Researcher: Which surface of the target, 6-pyruvoyl tetrahydrobiopterin synthase, does this nanobody cover?

Target: MAGFPAERIGYLTREQSFSACHRLHSVHLSDEENKQVYGKCNNPNGHGHNYKVEVTVRGKIDPITGMVMNLTELKRCIEEVIIIPLDHKNLDKDVPYFADVISTTENLAVYIWDNMVKMLPANKLYEIRIHETDKNIVMYRGE

Starting nanobody: DVQLQASGGGSVQAGGSLRLSCVASQNILGAINVGWYRQVPGSQRERVALILNGKTHYAGSVEGRFTISRDNAKNSIYLQMNNLKPEDSAVYYCRARLDSHYWGQGTQVTVSS

Backbone model:
């Protein structure tokens, strides 16, 4: 049938902030290499960020409810996957994933994606975007 | 400088048990974490078991069959492996993380069907 869109697709983003500390130290590098690669971020005492995380889901806008996804459910998933495990934590010392994986913002995005995709309905999760600082932003789309 | 020595590997029939030991040359009481990893030739080393902040964590493929423990008085880390399967065959490595990462030399585990 000409002239009618099949469905309208929407993107819904929920933003949450959390604070965490870490040290950038790779198991695959010598101590000297770690200092050269990560500089100040390799300080043994660690450092912290106020992360801002944007979780974006994509889907059809339900013609009855007008929603891509229930915001209350998205909020609950973010609380369980992101906030409770990471807020006010040391990423390297409190989160098992980062016992082996260096806690770069890129790998934090991968961690969050992997755990969010398990909680959300299939094919809904579109993007994890993390602001490590006002200027340093990482996005990950599961690829 | 910390040295780790892993032992206890060998050959066993499927369904059998082995206990791996890892002895540190120095006190590892202050380690951030301790763990056991395994590697099959041509694959990446994978984490099997971890003690982090006093809590144990296991790979899904071994949960319920393997138990990690440590004995701080003996500077030792153990992996009790029960109900072994052929897919558990690998070189097993222990690891301790203090300010640096210290790895033991591997010990071969071979499980025949």
């Amino acid at each position: 049938m000409a002239g009618f869109p099949a469905e309208r697709i929407g993107y819904l983003t929920r933003e949450q902030s959390f604070s965490a500390c870490h040290r950038l130290h790779s198991v695959h590098l010598s101590d000297e290499e770690n200092k050269q690669v990560y500089g100040k971020c390799n300080n043994p005492n660690g450092h912290g960020h106020n992360y801002k995380v944007e979780v974006t889901v994509r889907g059809k806008i339900d013609p009855i409810t007008g929603m891509v996804m229930n915001l209350t459910e998205l909020k609950r998933c973010i609380e369980e996957v992101i906030i409770i495990p990471l807020d006010h934590k040391n990423l390297d010392k409190d989160v098992p994933y980062f016992a082996d994986v260096i806690s770069t913002t890129e790998n934090l995005a991968v961690y969050i994606w992997d755990n969010m995709v398990k909680m959300l309905p299939a094919n809904k999760l579109y993007e994890i975007r993390i602001h490590e600082t006002d200027k340093n932003i990482v996005m990950y789309r599961g690829e | 400088d910390v040295q780790l020595q892993a032992s206890g590997g060998g050959s066993v029939q499927a369904g059998g048990s082995l206990r791996l030991s890892c002895v540190a040359s120095q006190n590892i009481l202050g380690a951030i974490n301790v763990g056991w990893y395994r590697q099959v030739p041509g694959s990446q080393r994978e984490r099997v078991a971890l003690i982090l902040n006093g809590k144990t964590h296991y790979a899904g493929s071994v949960e319920g069959r393997f138990t990690i423990s440590r004995d701080n008085a003996k500077n030792s880390i153990y992996l009790q492996m029960n109900n072994l399967k052929p897919e558990d065959s690998a070189v097993y490595y222990c690891r301790a993380r203090l300010d640096s990462h210290y790895w033991g030399q591997g010990t071969q585990v071979t499980v025949s069907s």

Modeller: A mostly helical patch from Asp92 to Asp100, plus a loop bearing Arg23, His25 and Val27. All structures and binding outcomes here are computed, not measured.

Researcher: What do the binder mutations Leu52Gln and His57Tyr do in CDR2?

Modeller: Leu52 lies against target Lys93, Val95 and Pro96, and His57 against Pro96. The pair ranks better and becomes the working design. Tyr57 keeps the proline contact, while Gln52 hydrogen-bonds to the Lys93 backbone, which may suit a polar partner.

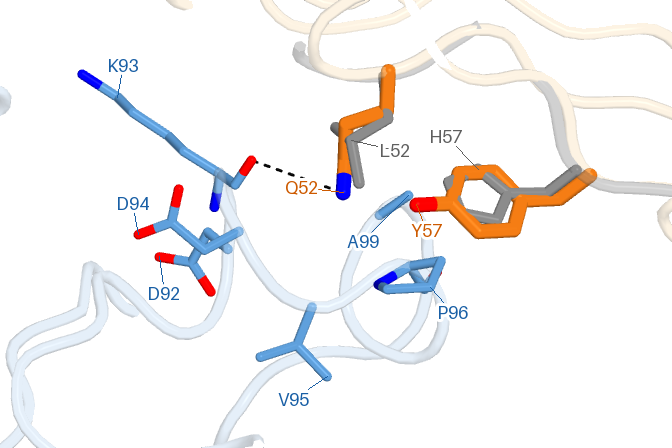
Leu52Gln and His57Tyr near target Lys93 and Pro96, with old side chains gray, new ones orange and target residues blue. Dashes in these pictures mark polar contacts in a single prediction; only those that persist from model to model count as bonds in the text.

Researcher: And Asn33Asp in CDR1 with Thr56Ser in CDR2?

Modeller: Asn33 grazes target Asp92 and Ala99; Thr56 makes no lasting contact. Predicted affinity is higher, so both are kept. Neither new residue touches much, but binder Arg95 regains a salt bridge to target Asp100 lost in the previous round, and binder Arg97 now engages Asp92 and Ala99. Perhaps the added negative charge positions these arginines.

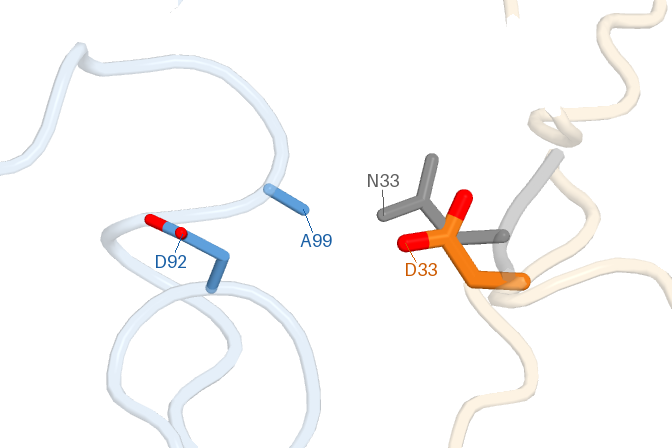
Asn33Asp beside target Asp92 and Ala99.

Researcher: What about Gln52Glu and Asn53Asp?

Modeller: Both CDR2 amides contact target Lys93 and Asp94, Asn53 through hydrogen bonds. The variant ranks far worse and is dropped. It has no reliable placement, possibly because target Asp92 and Asp94 repel the new acids.

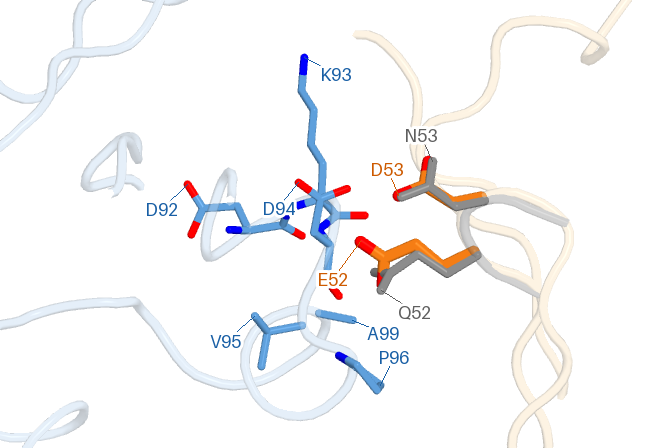
Gln52Glu and Asn53Asp overlaid on the earlier pose, near target Lys93 and Asp94.

Researcher: In CDR3, Arg97Lys with Asp99Tyr?

Modeller: Arg97 bonds to the target's Asp92 backbone and rests on Ala99; Asp99 brushes target Arg23. This is far inferior by the score. Lys97 bonds to the Ala99 backbone instead, and Tyr99's backbone to Arg23. Lysine may lack arginine's reach, though either mutation could be responsible.

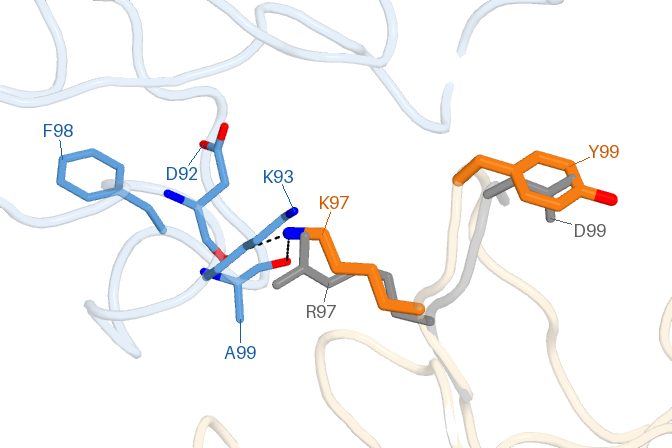
Arg97Lys and Asp99Tyr, with target Asp92 and Ala99.

Researcher: How about Leu98Tyr and Ser100Asn?

Modeller: Neither CDR3 residue touches the target steadily. The pair is predicted to boost binding and joins the working design. Tyr98 still has no steady partner and Asn100 only skims target His25, so contacts don't explain the gain.

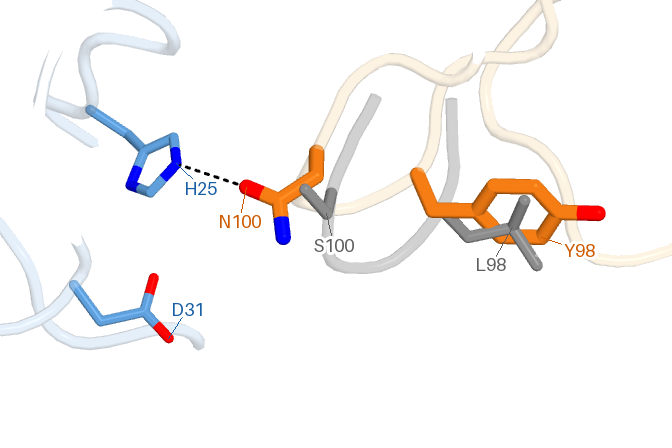
Leu98Tyr and Ser100Asn, with target His25 and Asp31.

Researcher: Asp33Phe with Tyr57His?

Modeller: Asp33 grazes target Ala99, and Tyr57 sits on target Pro96. Predicted affinity is much lower. Phe33 presses on Ala99 and His57 retains Pro96, but binder Asn53 and Arg97 lose their bonds to the target backbone. The phenyl ring may displace its neighbours.

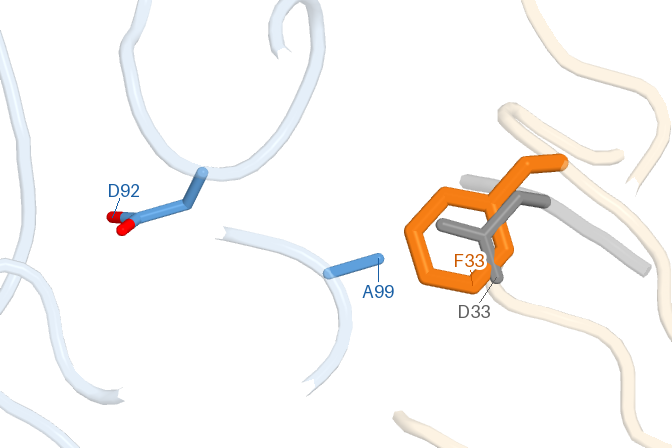
Asp33Phe beside target Asp92 and Ala99.

Researcher: What follows from Tyr57Val and Asp99Thr?

Modeller: Tyr57 covers target Pro96, while Asp99 brushes target Arg23 and His25. The ranking is essentially unchanged, and the working design stays. Val57 still meets Pro96 and Thr99 remains peripheral, suggesting position 57 needs no ring.

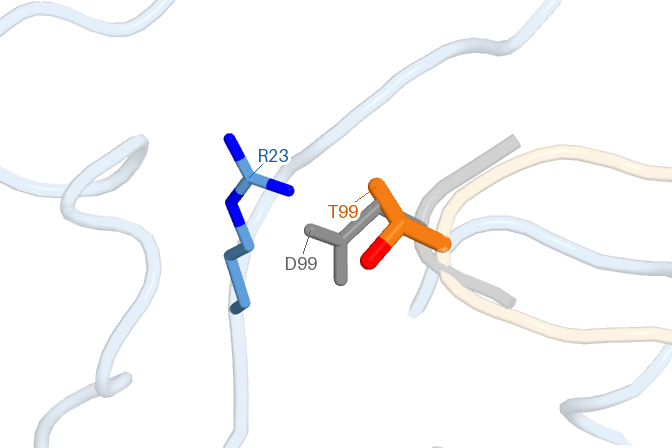
Asp99Thr near target Arg23.

Researcher: And Ile32Asp with Arg97Ser?

Modeller: Ile32, in CDR1, leans on target Lys93; Arg97 engages target Asp92 and Ala99. Together they are predicted to diminish binding sharply. No dependable pose emerges; the replacements probably sacrifice nonpolar contact and reach.

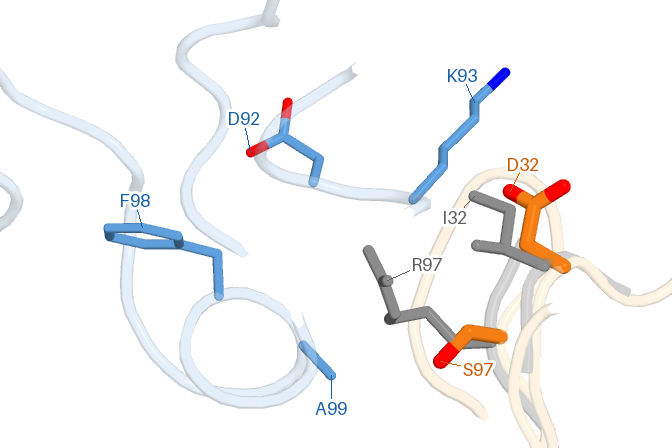
Ile32Asp and Arg97Ser overlaid on the earlier pose, near target Asp92, Lys93 and Ala99.

Researcher: Arg95Pro and Asp99Phe, both in CDR3?

Modeller: Arg95 pairs with target Asp100 and bonds to the Ala99 backbone, whereas Asp99 only skims the target loop. This round ranks far worse, with no trustworthy pose. Proline cannot form the salt bridge and might distort the base of CDR3.

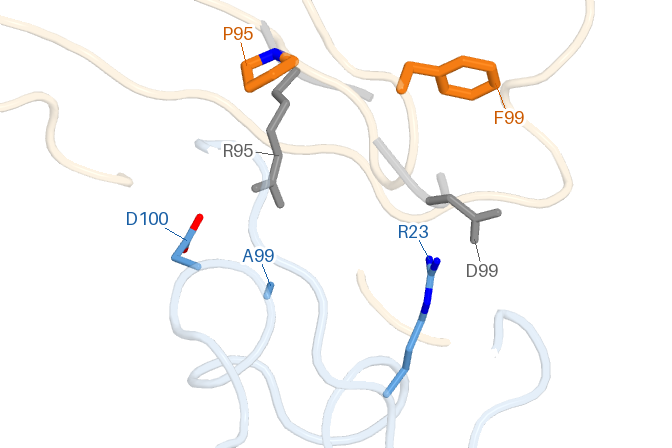
Arg95Pro and Asp99Phe overlaid on the earlier pose, with target Arg23, Ala99 and Asp100.

Researcher: What if Asp33Phe comes with Asn100Arg?

Modeller: Asp33 and Asn100 lightly touch target Ala99 and His25, respectively. By the score, the variant is greatly inferior. Arg100 finds no stable partner, Phe33 meets Ala99, and binder Asn53 again loses its bond to target Lys93. The repetition casts suspicion on phenylalanine without isolating it.

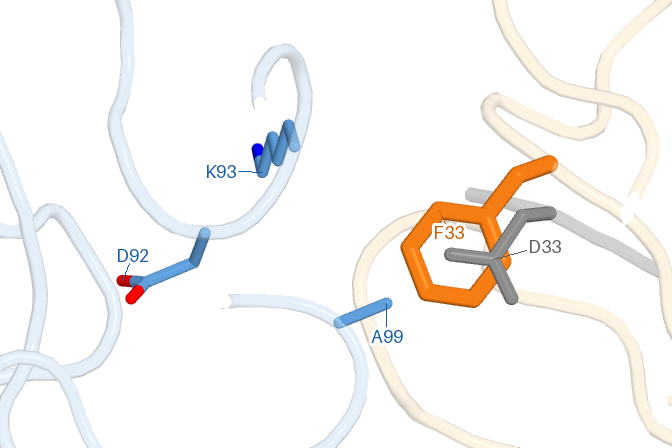
Asp33Phe near target Asp92, Lys93 and Ala99.

Researcher: Arg97Tyr with Asn100His?

Modeller: Arg97 holds the target's Asp92 backbone, and Asn100 grazes target His25. Predicted affinity is far lower, and the placement is uncertain. Lysine, serine and tyrosine all fare badly, hinting that position 97 needs arginine, though each comes with another mutation.

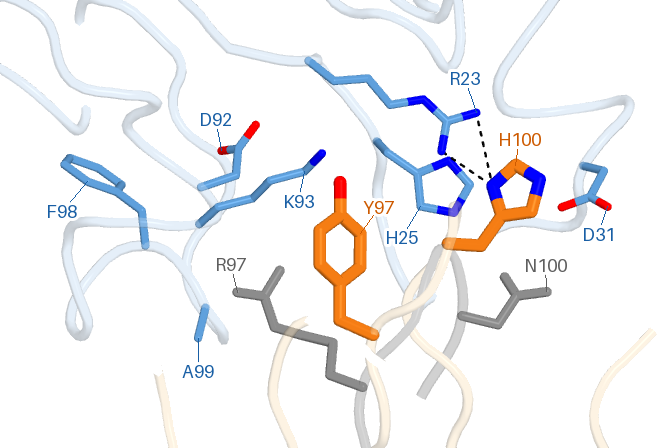
Arg97Tyr and Asn100His, with target His25, Asp92 and Ala99.

Researcher: How do Asp33Ser and Asn53Ala fare?

Modeller: Asp33 brushes target Ala99; Asn53 bonds to target Asp94 and the Lys93 backbone. They rank much worse. Ala53 makes neither bond, Ser33 has no steady contact, and binder Arg97 releases target Asp92 and Ala99. Excess bulk therefore seems insufficient to explain every setback involving position 33.

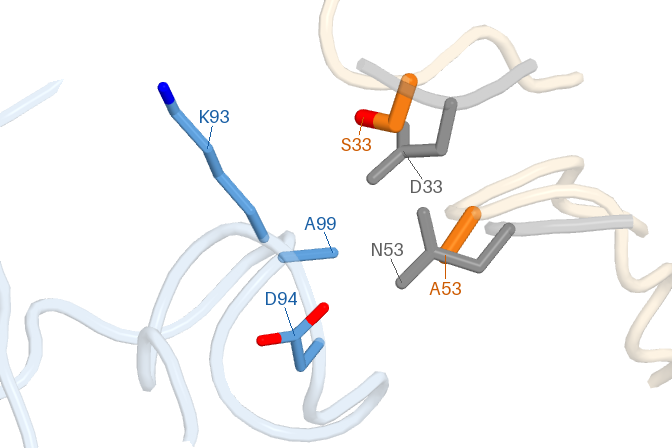
Asp33Ser and Asn53Ala near target Lys93, Asp94 and Ala99.

Researcher: Leu50Ile in CDR2 with His101Ile in CDR3?

Modeller: Leu50 nestles against target Pro96 and Ala99, and His101 against target Val27. The pair is predicted to diminish binding greatly, leaving no convincing pose. Isoleucine is nonpolar too, so shape may matter at either site.

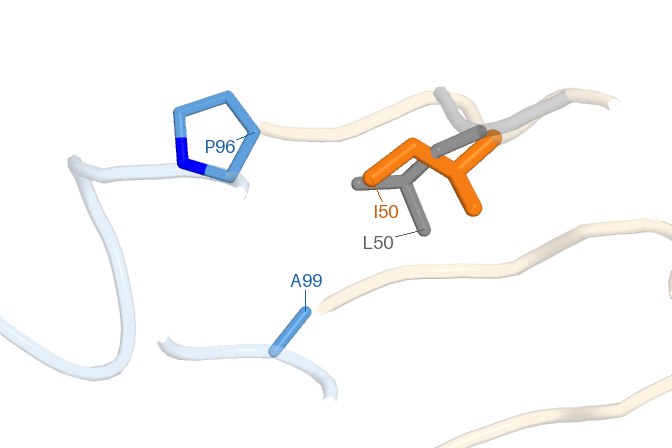
Leu50Ile overlaid on the earlier pose, beside target Pro96 and Ala99.

Researcher: And Gln52Phe with Asp99Gly?

Modeller: In the working design, Gln52 touches target Lys93 and Asp94 and bonds to the Val95 backbone; Asp99 skims the target loop. The result is far inferior by the score. Phe52 spreads across the helical patch and Gly99's backbone bonds to target Arg23, but binder Asn53 loses target Asp94, and binder Arg95 loses target Ala99 and Asp100. Broader packing apparently cannot replace those polar links.

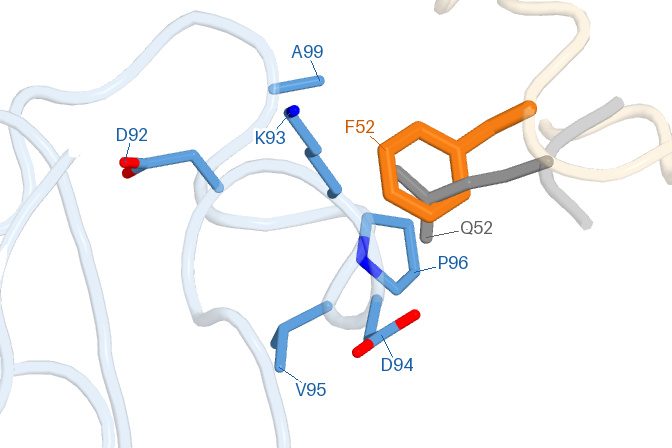
Gln52Phe, with target Asp92 through Pro96 and Ala99.

Researcher: What about Asp33Tyr and Asn53Gln?

Modeller: Asp33 just reaches target Ala99, and Asn53 bonds to target Lys93 and Asp94. Predicted affinity is much lower. Tyr33 rests on Ala99, Gln53 merely brushes Asp94, and binder Arg97 loses its bond to target Asp92. The longer amide may fit poorly, or the missing acid may matter.

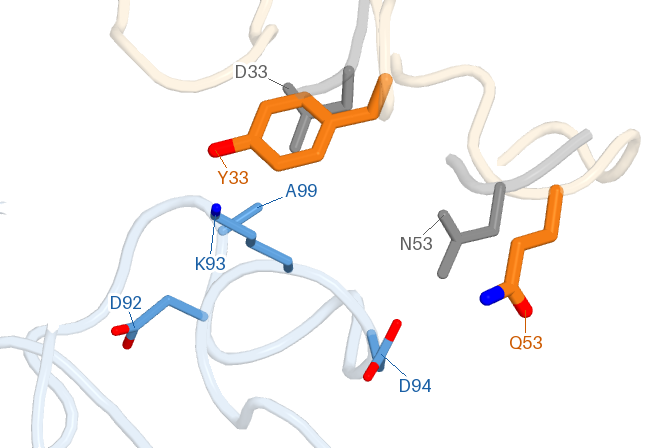
Asp33Tyr and Asn53Gln near target Asp92, Asp94 and Ala99.

Researcher: Which design is best overall?

Modeller: The one carrying Asn33Asp, Leu52Gln, Thr56Ser, His57Tyr, Leu98Tyr and Ser100Asn. It ranks far better than the start, with a confidently predicted interface.

Its sequence: DVQLQASGGGSVQAGGSLRLSCVASQNILGAIDVGWYRQVPGSQRERVALIQNGKSYYAGSVEGRFTISRDNAKNSIYLQMNNLKPEDSAVYYCRARYDNHYWGQGTQVTVSS

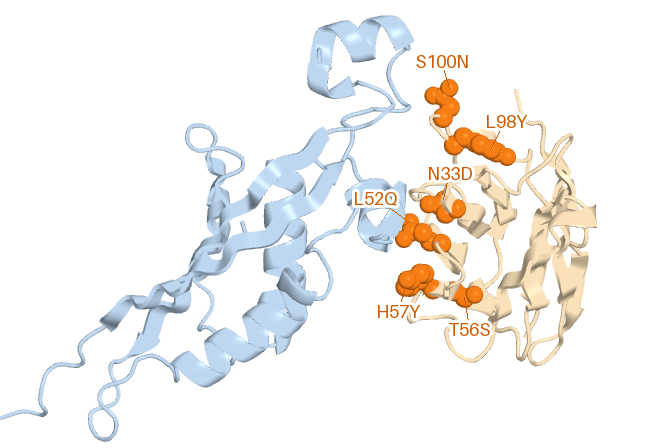
The final complex, target pale blue and binder pale orange, with mutated side chains as orange spheres.

Researcher: So what does this target want from a binder?

Modeller: The predictions favor hydrogen-bond donors around a small nonpolar centre. Target Asp100 takes salt bridges from binder Arg47 and Arg95 and a hydrogen bond from Tyr37, although the framework residues Tyr37 and Arg47 are never varied. Binder Gln52, Asn53 and Arg97 bond to the target backbone. For packing, binder Leu50 covers target Pro96 and Ala99, Ile32 meets target Lys93, and His101 meets target Val27, while tyrosine or valine appears acceptable at binder position 57.

They also favor keeping binder Asp33 despite its slight contact, and disfavor acids at 52 and 53 together, aromatic rings at 33 or 52, and replacing either CDR3 arginine. Since all mutations come in pairs, each single-position preference remains an inference.